Design review of a minibinder against a dioxygenase ferredoxin subunit

The target is the naphthalene 1,2-dioxygenase system ferredoxin subunit/anthranilate 1,2-dioxygenase ferredoxin subunit from Alcaligenaceae.

Target sequence: MTPPDDWREACLSNDLPEAGTLAVTLDEQVFCLYRVEGATYATADRCSHGRGSLSEGILEAHTIECPFHQGCFDIRTGAPTALPCNRPVKTYATREADGVVWLNTSPRDVAGQP

Starting binder sequence: SNLSPKERREMERRAKRAALDAARLAFDTGDKGAVERALKKANGEERRIFRIHVERYKRLFEKYQADLANQ

All structures and binding outcomes here are computed predictions, not measurements.

The first mutant has tyrosine in place of the binder's Leu68, which grazes the target's Arg51. It ranks about level with the start, which remains the running best. The tyrosine finds no steady contact, suggesting that this position contributes little.

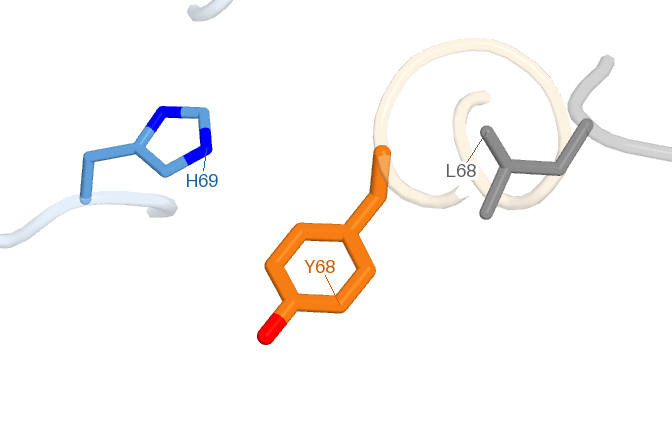
Tyrosine (orange) in place of Leu68 (gray) near the target's His69 (blue), with the old binder laid onto the new pose. Throughout, dashed lines are the polar contacts of just the one model drawn; the discussion ignores those that don't recur across predictions.

The next mutant puts methionine in place of Arg13 and proline in place of Lys16, in the binder's first helix. Arg13 brushes the target's Ile58, Leu59 and Glu60, while Lys16 lies against target Ile58 and hydrogen-bonds to the Gly57 backbone. The mutant ranks far worse, with no reliable docked arrangement. Proline cannot make that bond and tends to break helices, so it is the likelier cause, though it is not tested alone.

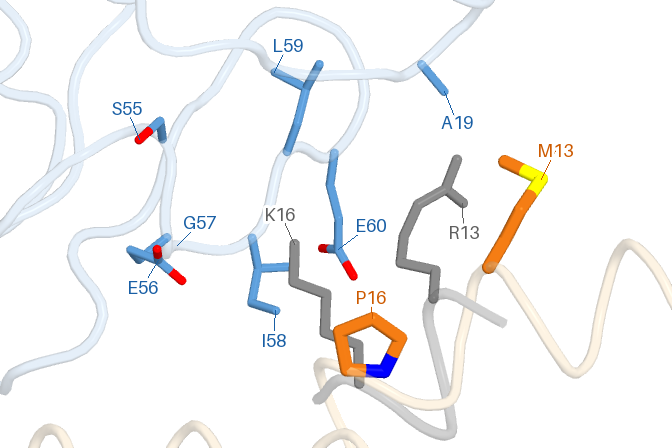
Proline in place of Lys16 and methionine in place of Arg13, with target Ala19 and Ser55 through Glu60.

In the third helix, a mutant carries leucine in place of Phe50, glutamate in place of Tyr64 and glutamate in place of Asp67. Phe50 has no steady target contact, Tyr64 rests on the target's Arg51 and Phe68, and Asp67 just reaches that arginine. This combination ranks better and becomes the running best. Leu50 stays off the interface, Glu64 keeps the tyrosine's contacts, and Glu67 forms a salt bridge with target Arg51. Added negative charge and longer reach plausibly suit the arginine, but the credit cannot be divided among the replacements.

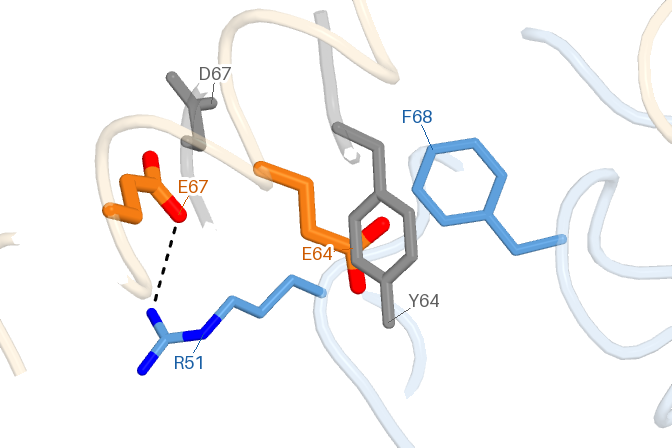
Glutamates in place of Tyr64 and Asp67, with target Arg51 and Phe68.

Tyrosine in place of Arg9 comes with leucine in place of Glu64. Arg9 lies against the target's Glu18, and Glu64 against its Arg51 and Phe68. The pair ranks far lower than the running best. Tyr9 shifts to target Ala19, while Leu64 keeps the same neighbors. Each replacement removes a charge beside an opposite one on the target, which may explain the drop.

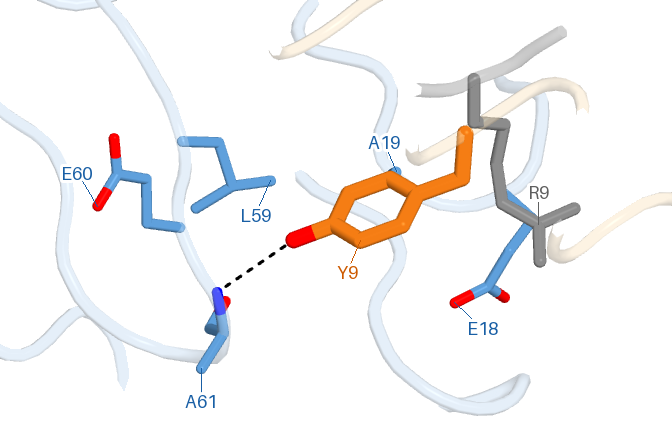
Tyrosine in place of Arg9, with target Glu18, Ala19, Leu59, Glu60 and Ala61.

Another mutant has isoleucine in place of Arg9, lysine in place of Arg17 and serine in place of Arg56. On the target, Arg9 touches Glu18, Arg17 covers Ile58 and forms salt bridges with Glu60 and Glu65, and Arg56 pairs with Glu56. It ranks worse. Ile9 touches target Glu18 and Ala19, but Lys17 and Ser56 only skim target Ile58 and Glu56 respectively. The lost salt bridges are a likely cost on this acidic surface.

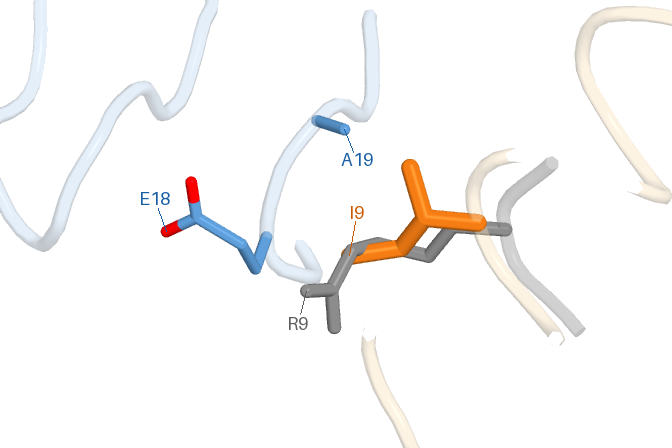
Isoleucine in place of Arg9, with target Glu18 and Ala19.

Next come isoleucine in place of Lys16, proline in place of Arg24 and lysine in place of Glu67. Lys16 lies along target residues Glu56 to Ile58 and bonds to the Gly57 backbone, Arg24 bonds to the target's Pro67 backbone and touches its Gln70, and Glu67 pairs with target Arg51. The result ranks far worse, and the prediction settles on no dependable pose. Lost hydrogen bonds, a proline within a helix and a positive charge facing an arginine could each be responsible.

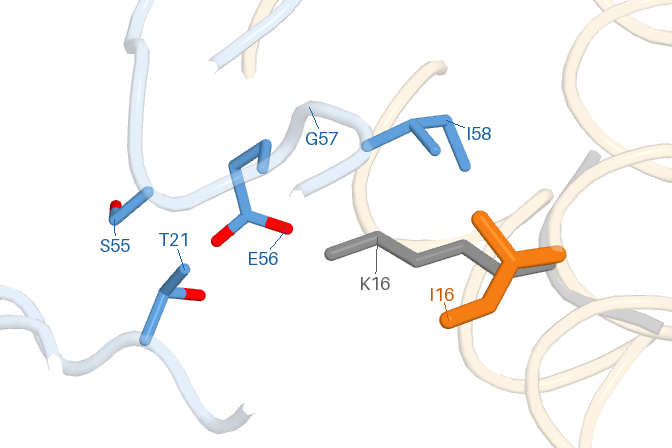
Isoleucine in place of Lys16, laid onto the earlier design's pose, with target Thr21 and Ser55 through Ile58.

Valine in place of Arg56 is combined with alanine in place of Glu67. The old residues form salt bridges with the target's Glu56 and Arg51 respectively. Against the running best, this mutant ranks far lower. Both new side chains still touch those partners, so the missing charge pairs probably matter more than simple contact.

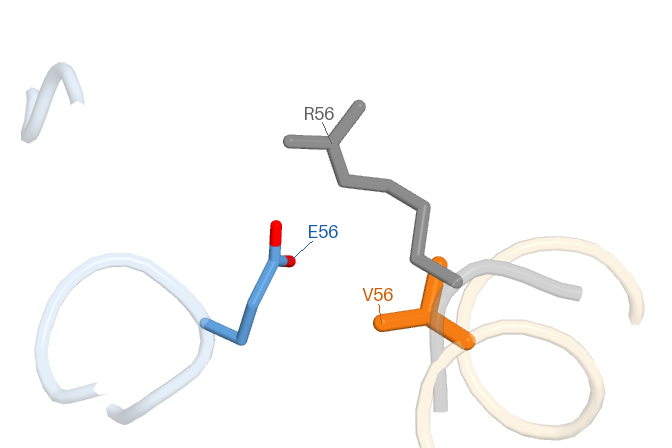
Valine in place of Arg56, with target Glu56.

The following mutant has methionine in place of Phe61, which here lightly touches the target's Phe68, and lysine in place of Glu64, which contacts target Arg51 and Phe68. It ranks worse. Both new residues lie against target Phe68, but Lys64 no longer touches Arg51. Repulsion between those positive charges is a reasonable explanation, although the methionine may contribute.

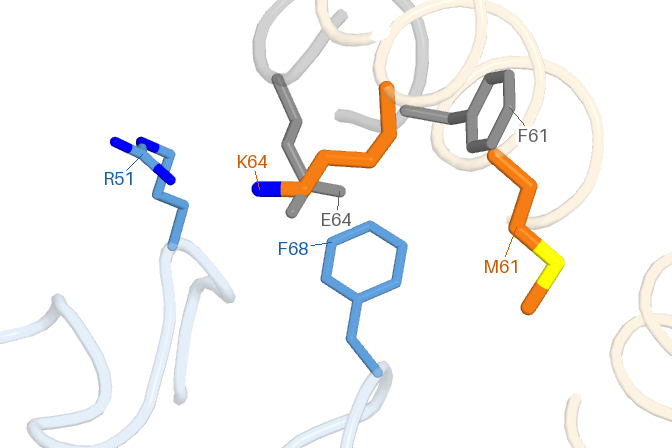
Lysine in place of Glu64 and methionine in place of Phe61, with target Arg51 and Phe68.

Leucine in place of Arg13 is paired with lysine in place of Arg56. Arg13 now rests on the target's Ile58 and Glu60, and Arg56 has its salt bridge to target Glu56. The mutant ranks lower. Leu13 keeps its neighbors without offering a charge, and Lys56 touches the glutamate without forming the bridge. Arginine's longer reach and broad charged tip may suit these acids better.

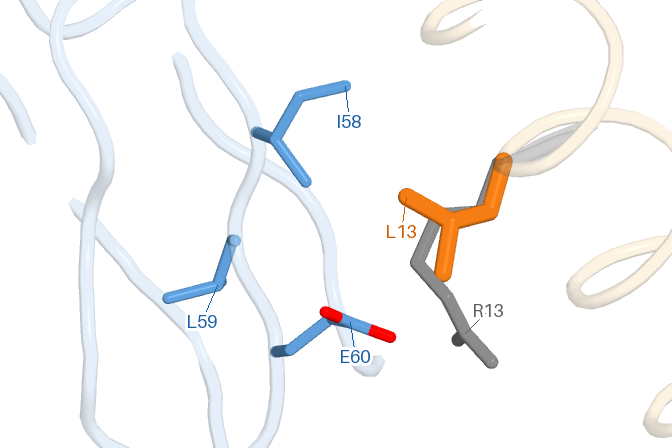
Leucine in place of Arg13, with target Ile58, Leu59 and Glu60.

A further mutant has glycine in place of Val35, in the second helix, and lysine in place of Arg48, in the third. Neither old residue has a steady target contact. It ranks higher, and both replacements join the running best. The new residues also stay clear of the target, but the binder's Arg24 gains a salt bridge to target Glu65 and a bond to the Cys66 backbone, and its Tyr57 bonds to the target's Glu56 backbone. The helices may settle differently, though the same gains appear in the lower-ranking Met61 and Lys64 mutant and are not a full explanation.

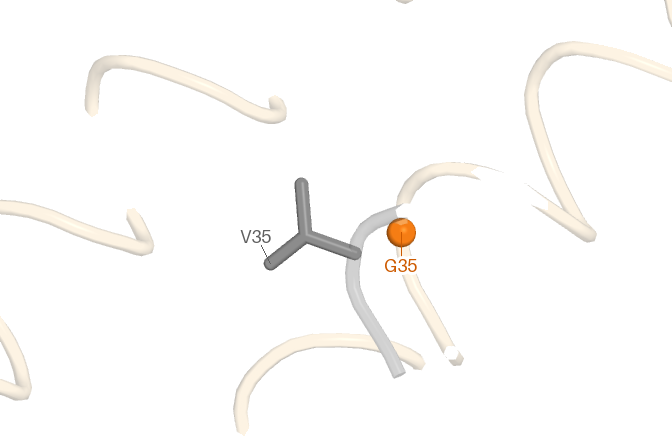
Glycine in place of Val35, with no target residue close enough to draw.

Isoleucine in place of Arg24 is tried with leucine in place of Tyr57. Arg24 engages the target's Glu65, the Cys66 and Pro67 backbone, and His69, while Tyr57 rests on target Glu56 and bonds to its backbone. This mutant ranks far worse and has no trustworthy pose. Neither new side chain can hydrogen-bond, so the pair probably removes polar anchors from both contacting helices.

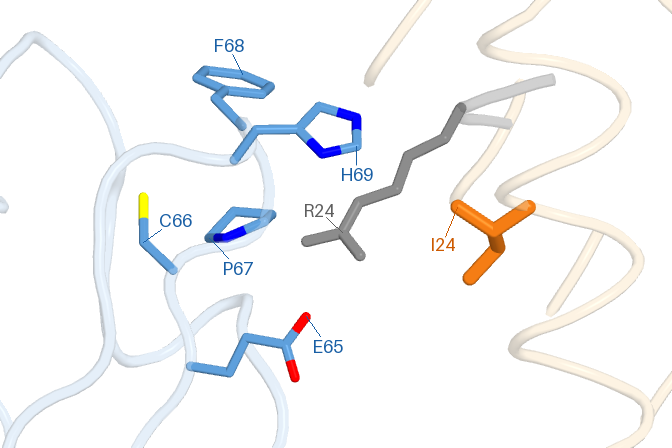
Isoleucine in place of Arg24, laid onto the earlier design's pose, with target Glu65 through His69.

One mutant has only tryptophan in place of Val54, a third-helix residue with no steady target contact. It ranks better and takes over as the running best. The tryptophan makes no steady contact either, but the binder's Arg24 gains a hydrogen bond to target His69. The large ring may brace the binder's own fold, an indirect effect that the contacts cannot confirm.

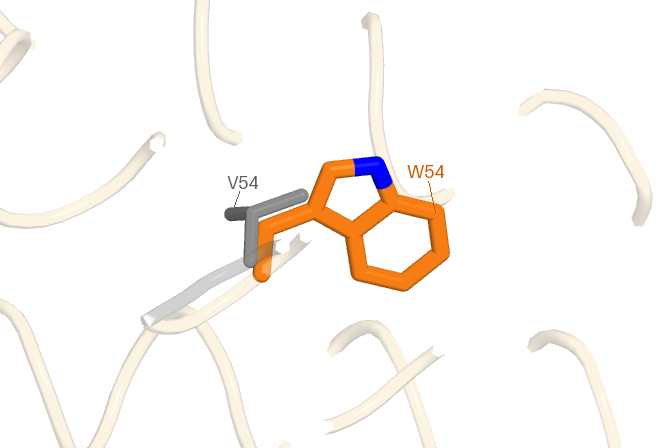
Tryptophan in place of Val54, with no target residue close enough to draw.

Alanine in place of Glu64 is joined by tyrosine in place of the terminal Gln71. Glu64 now forms a salt bridge with the target's Arg51 and touches its Phe68, while Gln71 only grazes that arginine. The mutant ranks lower. Ala64 retains just the contact with target Phe68, and Tyr71 has no steady partner. Losing the salt bridge is the likelier cause, consistent with the mutants carrying leucine or lysine at 64.

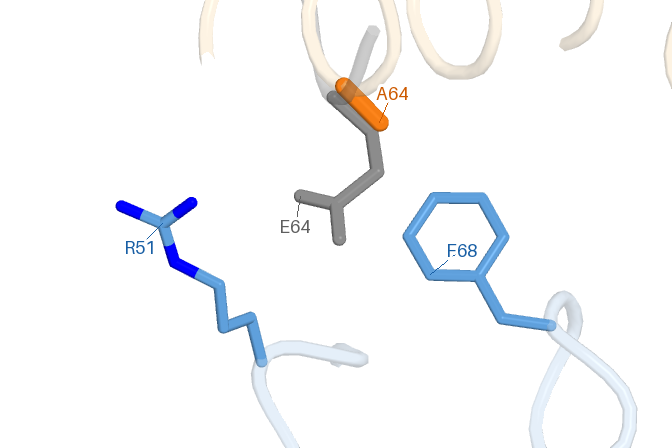
Alanine in place of Glu64, with target Arg51 and Phe68.

Another single replacement puts valine in place of Phe61, which sits against the target's Phe68. It ranks far worse. Valine still reaches the ring, but the binder's Arg24 loses target His69 and its Glu64 loses the bridge to target Arg51. A small, branched side chain may support this part of the interface less well than phenylalanine.

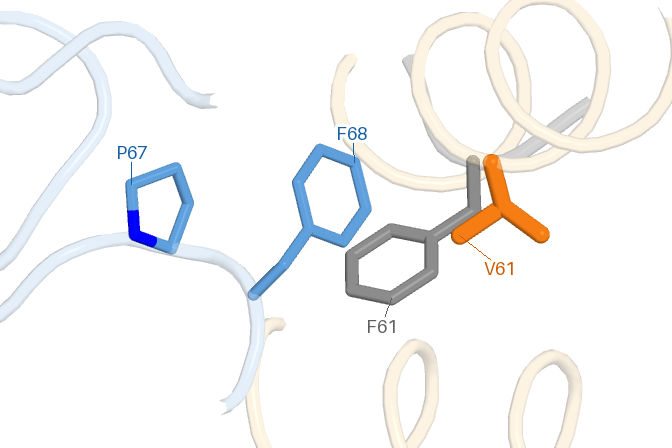
Valine in place of Phe61, with target Pro67 and Phe68.

In the first helix, isoleucine goes in place of Leu20, which lies against the target's Ile58 and Pro67. The mutant ranks far lower. Ile20 keeps both contacts, though the binder's Asp28 loses a hydrogen bond to target His69. The contacts explain little of so large a drop; branching next to the backbone may fit poorly or weaken the helix.

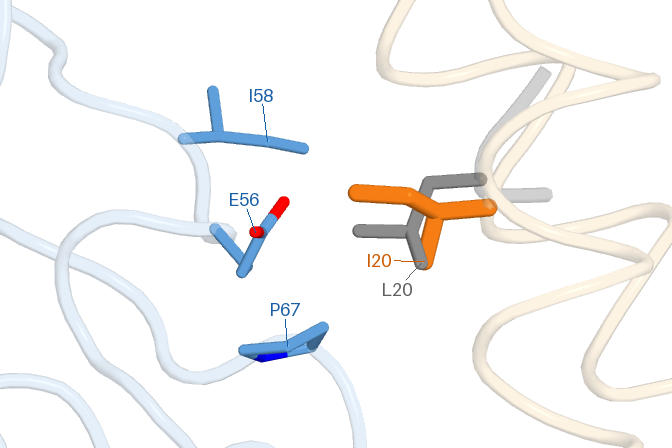
Isoleucine in place of Leu20, with target Glu56, Ile58 and Pro67.

Histidine is then tried in place of Phe61, the neighbor of the target's Phe68. This ranks far worse than the running best. His61 has no steady target contact, and the binder also loses Arg24's hold on target His69 and Arg17's bridge to target Glu60. Taken with valine and, less directly, methionine, this suggests that the position needs a large nonpolar ring.

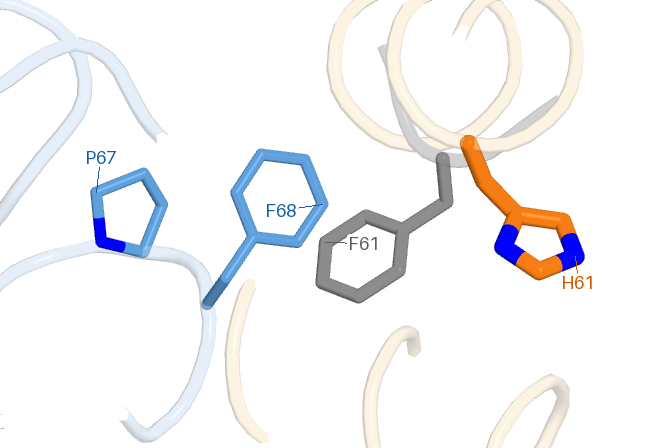
Histidine in place of Phe61, with target Pro67 and Phe68.

The overall best is the Trp54 mutant, which also carries Gly35, Lys48, Leu50, Glu64 and Glu67. It ranks far better than the start, and its interface is predicted with confidence.

Final binder sequence: SNLSPKERREMERRAKRAALDAARLAFDTGDKGAGERALKKANGEERKILRIHWERYKRLFEKEQAELANQ

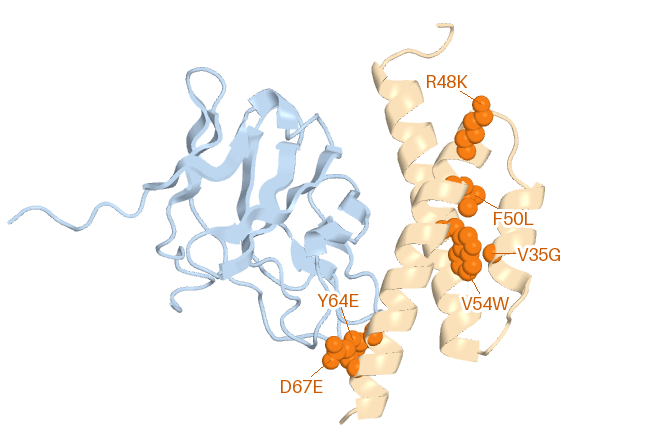
The final complex, with the target pale blue, the binder pale orange and side chains that differ from the start as orange spheres.

The predictions favor a nonpolar center, with the binder's Leu20, Leu60 and Phe61 covering the target's Ile58, Pro67 and Phe68. Leucine at 20 and phenylalanine at 61 have the clearest support, because single replacements there rank far lower.

Around that center, the evidence comes from combined replacements. It favors arginines at binder positions 9, 13, 17, 24 and 56, facing the target's Glu18, Glu60, Glu65 and Glu56, with Lys16, Arg24 and Tyr57 bonding to exposed target backbone. Target Arg51 appears to prefer acidic neighbors: binder Glu64 holds the salt bridge in the final model, and Glu67 holds it earlier. Away from the interface, tryptophan at 54 and the Gly35 and Lys48 pair are favored.

The predictions argue against proline in the first helix, lysine facing target Arg51, shortening or neutralizing the salt-bridging residues, isoleucine at binder position 20, and valine or histidine at 61.